Designing a minibinder against a bacterial reactive intermediate/imine deaminase

A methionine projects from a strand of this bacterial reactive intermediate/imine deaminase, and a 77-residue minibinder lays its own second strand alongside. All structures and binding effects described here, however believable, are computed predictions rather than measurements.

The target sequence is: MVRSRKLEVIQMAIKWVKEEISTTGAPQNTGPYSQGILVGNLIYTSGEGPLDPVTGEIVEGTIEEQTRLVFRNLEAILNAAGASLHDVVKVTAHLEDINDFERFNSVYKELFPGPVRPVRTTVGSQLTVRVEVDVVAVIPEG

The starting binder sequence is: MARLRPRRVRVEVTLDAEDKLNVTILANRLTESDVELYLDDDVLTVEFPGGSVTFDVSGLPPDGSSSRRSEVVLPPR

Here is the predicted structure of the unmutated complex.
């Protein structure tokens, strides 16, 4: 039997699903949330602090050292989904002491050198750590 | 040039009264330009990075009341 159909009679749709991103390269969550979520090509991360990814303990140091660790933890989550900091489109940063803003920003500028930087909100917040950040990233189409 | 690859792809195929095949693909890391569709006789092939599925569509009712379904889970690279 031969049943020939032209492509104009075939319709296709892709529907996205909510997919968890989980990696041992970032600290394990201590509460009821995911490290990251993938939907389509969008990645949303949890808030990450300056925690050792193996022990989950806060790593003491300067705000600069802690900021670098936060972004290393975020990038581990992004890497698990095939992205990197280069792919970040939105950053939400929480500082326990807003007077750390310029020191946080000095590291941030190195990590996001441009030319197209993510949108950003930075706020002062009561936290158990000095810095906590979440990001949204977009995996580019191939 | 690395191409994004889906990890879980579910495909559903129905046939409507105008003899159109409706292919719904549930997947992340996949866009329409990544997918190739081939229909040869009554065999539909859906190709995507890392895999493919095929369907015999000859038994589908032309009212969309039933479907063919398949799922592929791709291993990590």
């Amino acid at each position: 039997m031969v049943r020939s159909r032209k492509l104009e009679v075939i319709q296709m749709a892709i529907k996205w699903v909510k997919e968890e991103i989980s990696t041992t390269g970032a600290p394990q969550n201590t509460g009821p949330y995911s490290q990251g979520i993938l939907v389509g090509n969008l990645i949303y991360t949890s808030g990450e602090g300056p925690l050792d990814p193996v022990t989950g303990e806060i790593v003491e140091g300067t705000i600069e050292e802690q900021t670098r660790l936060v972004f290393r933890n975020l990038e581990a989550i992004l890497n698990a989904a095939g992205a990197s900091l280069h792919d970040v489109v939105k950053v939400t940063a929480h500082l326990e002491d807003i007077n750390d803003f310029e020191r946080f920003n000095s590291v941030y500028k190195e990590l996001f050198p441009g030319p197209v930087r993510p949108v950003r909100t930075t706020v002062g917040s009561q936290l158990t750590v000095r810095v906590e950040v979440d990001v949204v990233a977009v995996i580019p189409e191939g | 040039m690395a191409r994004l690859r889906p990890r879980r792809v579910r495909v559903e195929v129905t046939l409507d009264a105008e003899d159109k095949l409706n292919v719904t693909i549930l997947a992340n890391r996949l866009t329409e330009s990544d997918v190739e569709l081939y229909l040869d006789d009554d065999v539909l092939t859906v190709e995507f990075p890392g895999g493919s599925v095929t369907f015999d569509v000859s038994g589908l009712p032309p009212d969309g009341s039933s479907s063919r379904r398949s799922e592929v889970v791709l291993p990590p690279r």

Binder residues Leu21, Val23, Ile25 and Ala27 form backbone hydrogen bonds along the target from Val9 to Lys15, and several binder side chains surround the target's Met12. Mutations always refer to the binder, and each variant is compared with the working design, the best so far.

The first variant combines N28I, R29W, L39Y and D42N. Asn28 hydrogen-bonds to the target's Glu19 and to the backbone of Val17, Leu38 and Gly40. Arg29 and Asp42 form salt bridges with the target's Glu19 and Arg3, while Leu39 rests on its Arg5 and Ile10. The result is a large predicted loss, with no reliable binding mode. Isoleucine cannot make asparagine's side-chain hydrogen bonds, though any of the mutations may contribute.

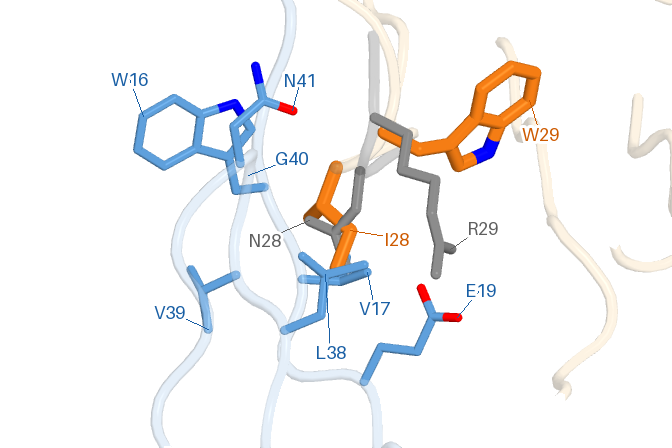
N28I and R29W, overlaid on the earlier pose near target Val17, Glu19 and Gly40, with old side chains gray, new ones orange and target residues blue. These views use one predicted model apiece and draw its polar contacts as dashes; the text counts only contacts that most of the models share.

L21H and L39M replace two leucines that lie against the target's Ile10. This pair is predicted to be highly damaging, and the complex cannot be placed with confidence. A polar histidine may suit this nonpolar spot poorly.

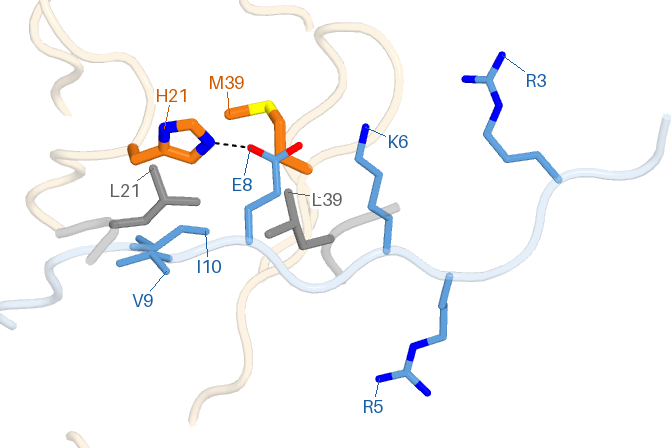
L21H and L39M near target Arg5, Val9 and Ile10.

L21M revisits the leucine on Ile10, while I25F changes a residue touching the target's Met12 and Ile14. Together they are predicted to be neutral. Met21 keeps the strand pairing without the Ile10 contact, and Phe25 reaches both of isoleucine's partners, suggesting room for a nonpolar ring.

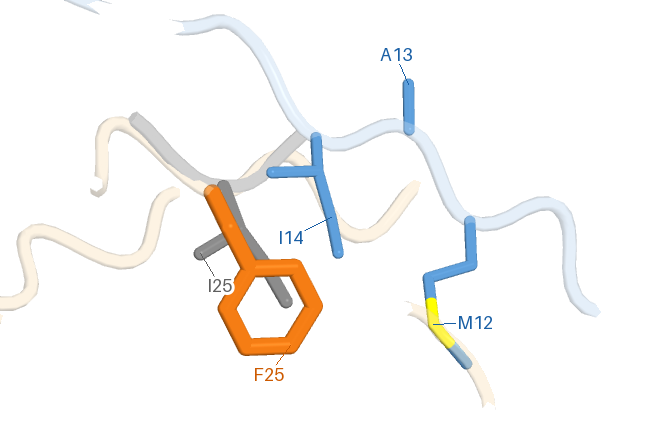
I25F beside target Met12 and Ile14.

R7Y alters an arginine that grazes the target's Glu19, and V23A shortens a valine paired with its Gln11 and Ala13. The variant is predicted to bind far more weakly and has no dependable pose. Alanine favors strands less than valine does, which might loosen the pairing, but the tyrosine could also be responsible.

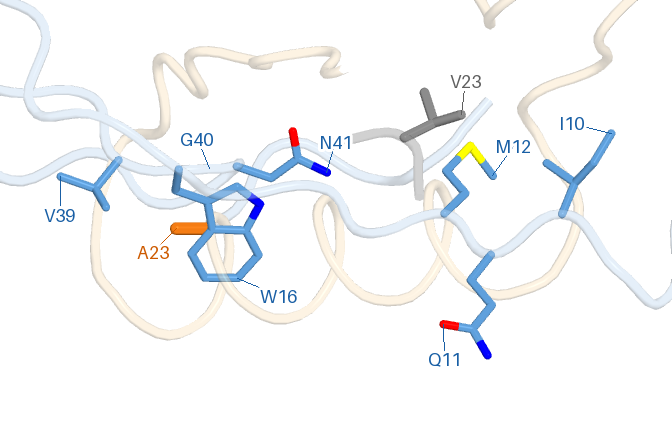
V23A, overlaid on the earlier pose, near target Ile10, Gln11 and Met12.

I25F next appears with E32A, D41A and D42S. Ile25 and Glu32 both contact the target's Met12 and Ile14; Asp41 brushes its Arg3, and Asp42 forms the salt bridge there. The set is predicted to be tolerated. Phe25 retains both partners, Ala32 keeps only Met12, and the Arg3 contacts vanish. That salt bridge seems dispensable, although a new one between binder Arg7 and target Glu19 may compensate.

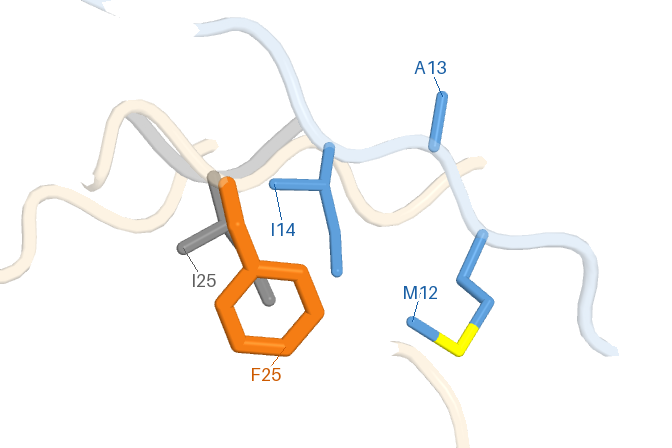
I25F with target Met12, Ala13 and Ile14.

I25V and N28S shorten the isoleucine on Met12 and Ile14 and the asparagine bonded to Val17, Leu38 and Gly40. A large predicted loss follows, with no trustworthy pose. The smaller side chains may fall short of their partners.

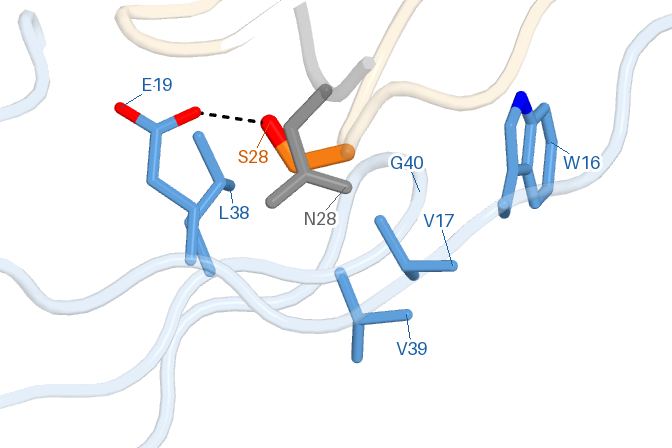
N28S among target Val17, Glu19, Leu38 and Gly40.

N22S changes a residue at the fringe of the target's Gln11, and L39E replaces the leucine on its Arg5 and Ile10. Predicted binding is essentially unchanged. Ser22 stays marginal and Glu39 shifts to the target's Leu7, so leucine appears unnecessary at position 39.

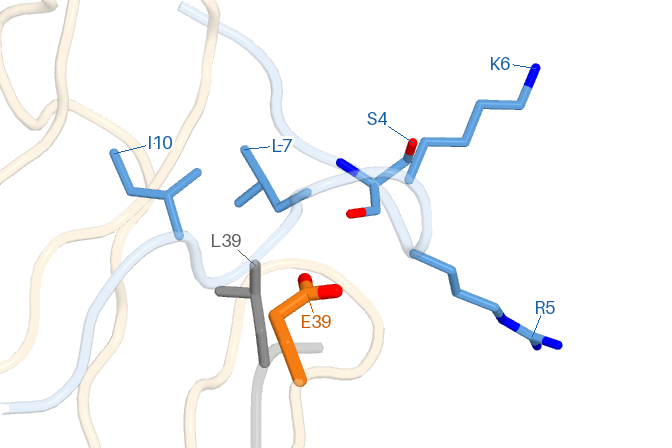
L39E near target Arg5, Leu7 and Ile10.

R5I and L15R concern binder Arg5, which has no lasting target contact, and Leu15, which only skims the target's own Arg5. The pair gives a predicted gain and becomes the working design. Ile5 lies against the target's Glu19 and Ala81 and forms a backbone hydrogen bond with Ala80, while Arg15 makes no stable contact. Binder Arg29 also takes over from Leu4 on the target's Ile139. A nonpolar side chain plausibly settles the binder's N-terminal loop against the helix end, though neither mutation is tested alone.

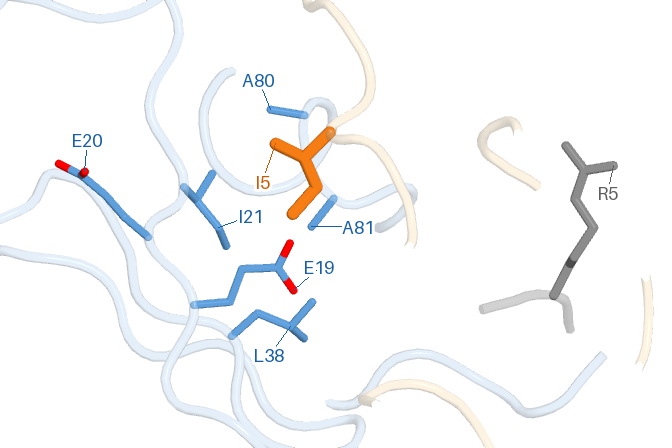
R5I near target Glu19, Ala80 and Ala81, with the old binder overlaid on the new pose.

D40T and D41E affect an aspartate that brushes the target's Met1 and Val2 and a neighbor with no persistent contact. They are predicted to be neutral. Neither new residue engages the target, as expected of peripheral positions.

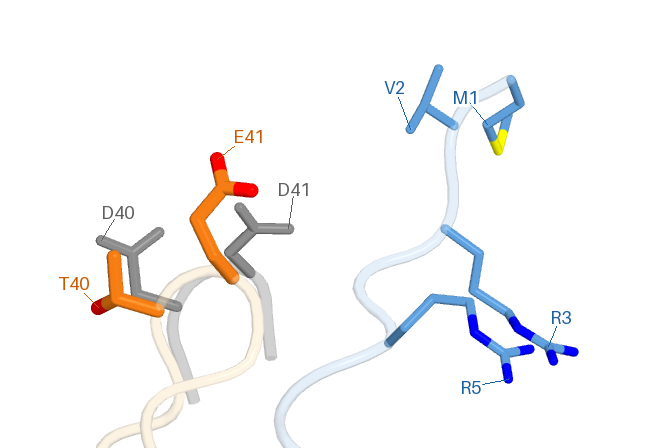
D40T and D41E near target Met1, Val2 and Arg3.

N22D and I25D put acids in place of the asparagine near Gln11 and the isoleucine on Met12 and Ile14. This is predicted to be strongly deleterious, and no convincing complex emerges. Burying a charge against nonpolar side chains is the likelier cause.

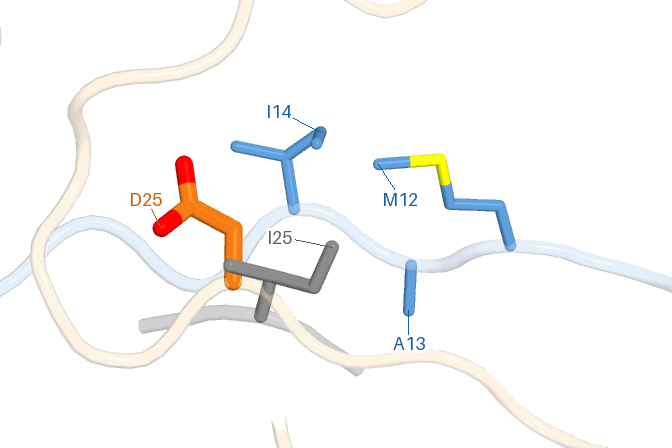
I25D facing target Met12 and Ile14.

R3E, L4R, T24V and L26F come together. Binder Arg3 grazes the target's Ala80 and Leu4 now rests on it, while Thr24 and Leu26 contact Lys15 and Val17, respectively. The variant is predicted to bind more tightly, and all four mutations are carried forward. Arg4 hydrogen-bonds to the backbone of Asn79 and touches Ala80 and Gly82, whereas Glu3 remains marginal. Val24 stays on Lys15 and Phe26 spans Lys15 and Val17, although Ile25 loses Ile14. Arginine suits the free carbonyls at a helix end, and the ring may cover lysine's aliphatic stem; either could help.

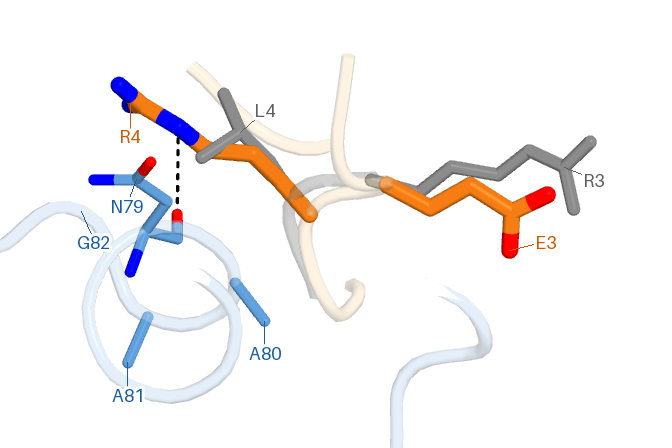
L4R and R3E near target Asn79, Ala80 and Gly82.

L21I changes the strand leucine on Ile10, and G51R a glycine without steady target contact. The combination is predicted to be beneficial and becomes the working design. Ile21 keeps the backbone bonds to Val9 and Gln11 but leaves Ile10, and Arg51 does not engage the target. The contacts do not explain the improvement, though isoleucine's preference for strands might.

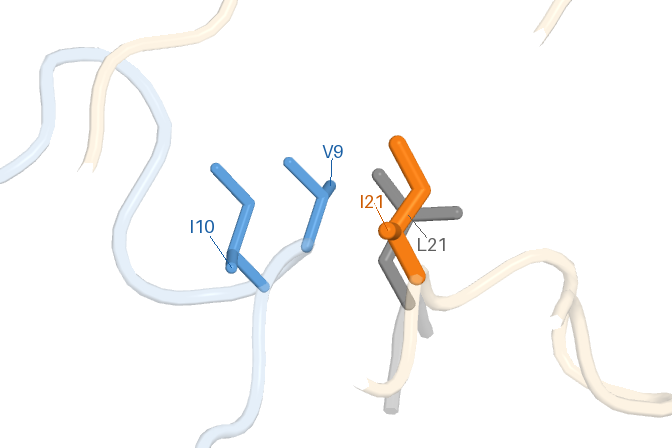
L21I beside target Val9 and Ile10.

I25Y and L30I replace residues lying on the target's Met12 and Ile14, respectively. Here there is a predicted loss. Tyr25 reaches both, but Ile30 almost loses Ile14, binder Glu32 leaves it, and Val35 leaves Met12. Since phenylalanine is accommodated at position 25 in earlier variants, the hydroxyl or the altered shape at position 30 may be disturbing this cluster.

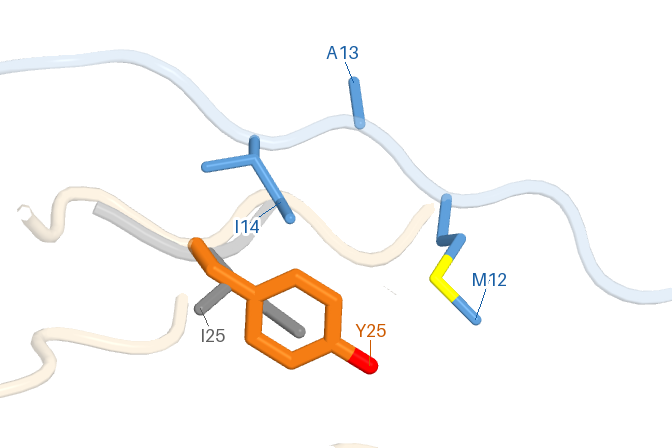
I25Y against target Met12 and Ile14.

I5S and N28S replace the isoleucine at the target's Ala80 and Ala81 and the asparagine bonded to Val17, Glu19, Leu38 and Gly40. They are predicted to be severely damaging. Ser5 loses the Ala80 backbone bond and the Ala81 contact. Ser28 still bonds to Val17 and Gly40, but no longer to Leu38 or Glu19. Serine seems too small to substitute fully at either site.

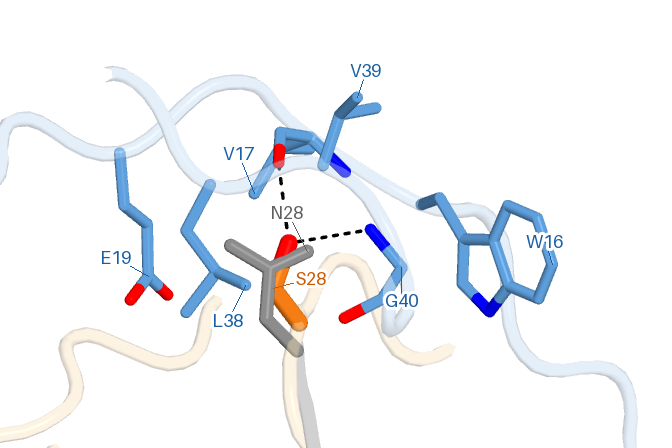
N28S near target Val17, Leu38 and Gly40.

A27L enlarges an alanine whose backbone pairs with the target's Lys15, and R77L changes a terminal residue that skims Pro140 and Gly142. The variant is predicted to bind much more weakly. Leu27 keeps the backbone bond and meets Ile14, but binder Leu30 loses that partner, and Leu77 makes no lasting contact. The added bulk probably crowds the neighboring loop.

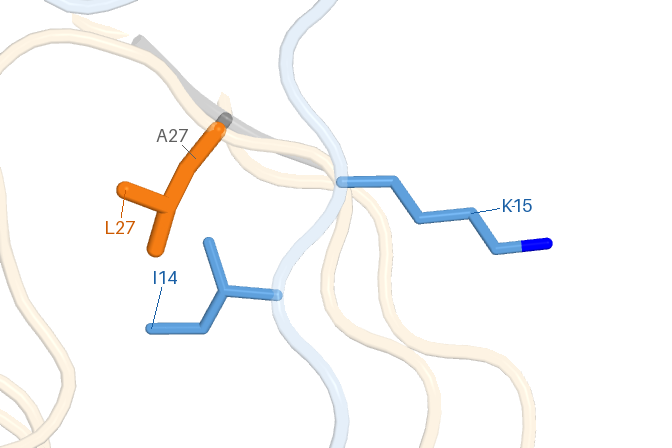
A27L beside target Ile14 and Lys15.

I5S is also paired with F26Y, changing the isoleucine at Ala80 and Ala81 and the ring on Lys15 and Val17. The pair is predicted to be deleterious. Tyr26 preserves both contacts, whereas Ser5 only grazes Ala80, which points to position 5 as the likelier cause.

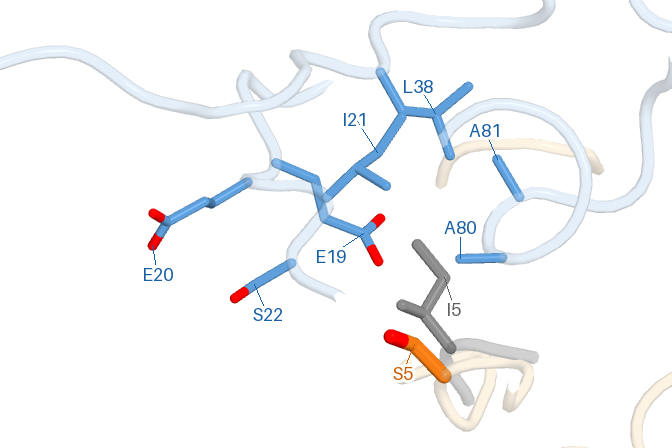
I5S near target Glu19, Ala80 and Ala81.

The best design overall carries R3E, L4R, R5I, L15R, L21I, T24V, L26F and G51R. It has a confidently modelled interface and is predicted to bind far more tightly than the starting design.

Its sequence is: MAERIPRRVRVEVTRDAEDKINVVIFANRLTESDVELYLDDDVLTVEFPGRSVTFDVSGLPPDGSSSRRSEVVLPPR

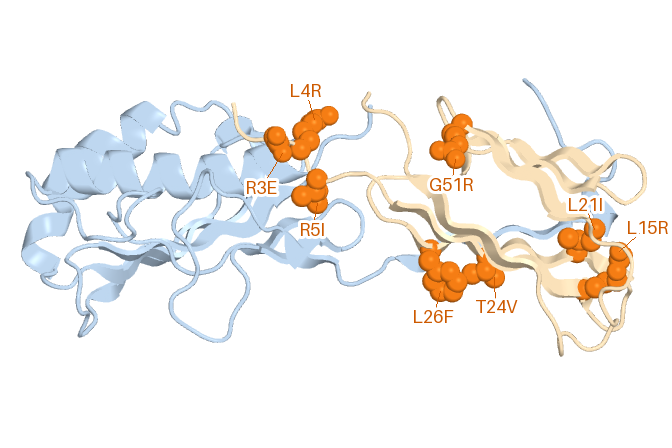
The final complex, with the target pale blue, the binder pale orange and side chains that differ from the start as orange spheres.

For this target, the predictions favor a binder strand paired with Val9 through Lys15, with strand-forming nonpolar residues at positions 21 and 23 and a small alanine at 27. Binder Ile25, Leu30, Val35 and Leu37 cover the target's Ile10, Met12 and Ile14, while Val24 and Phe26 suit the face bearing Lys15 and Val17. Beyond the strand, the favored residues are an asparagine at 28, bonded to the backbone of Val17, Leu38 and Gly40, and an isoleucine at 5, against Ala80 and Ala81. Positions 39 to 42 appear more permissive. Although no mutation is tested alone, the predictions argue against replacing Asn28, shrinking Ile5 or Val23, enlarging Ala27, or placing polar side chains at positions 21 and 25.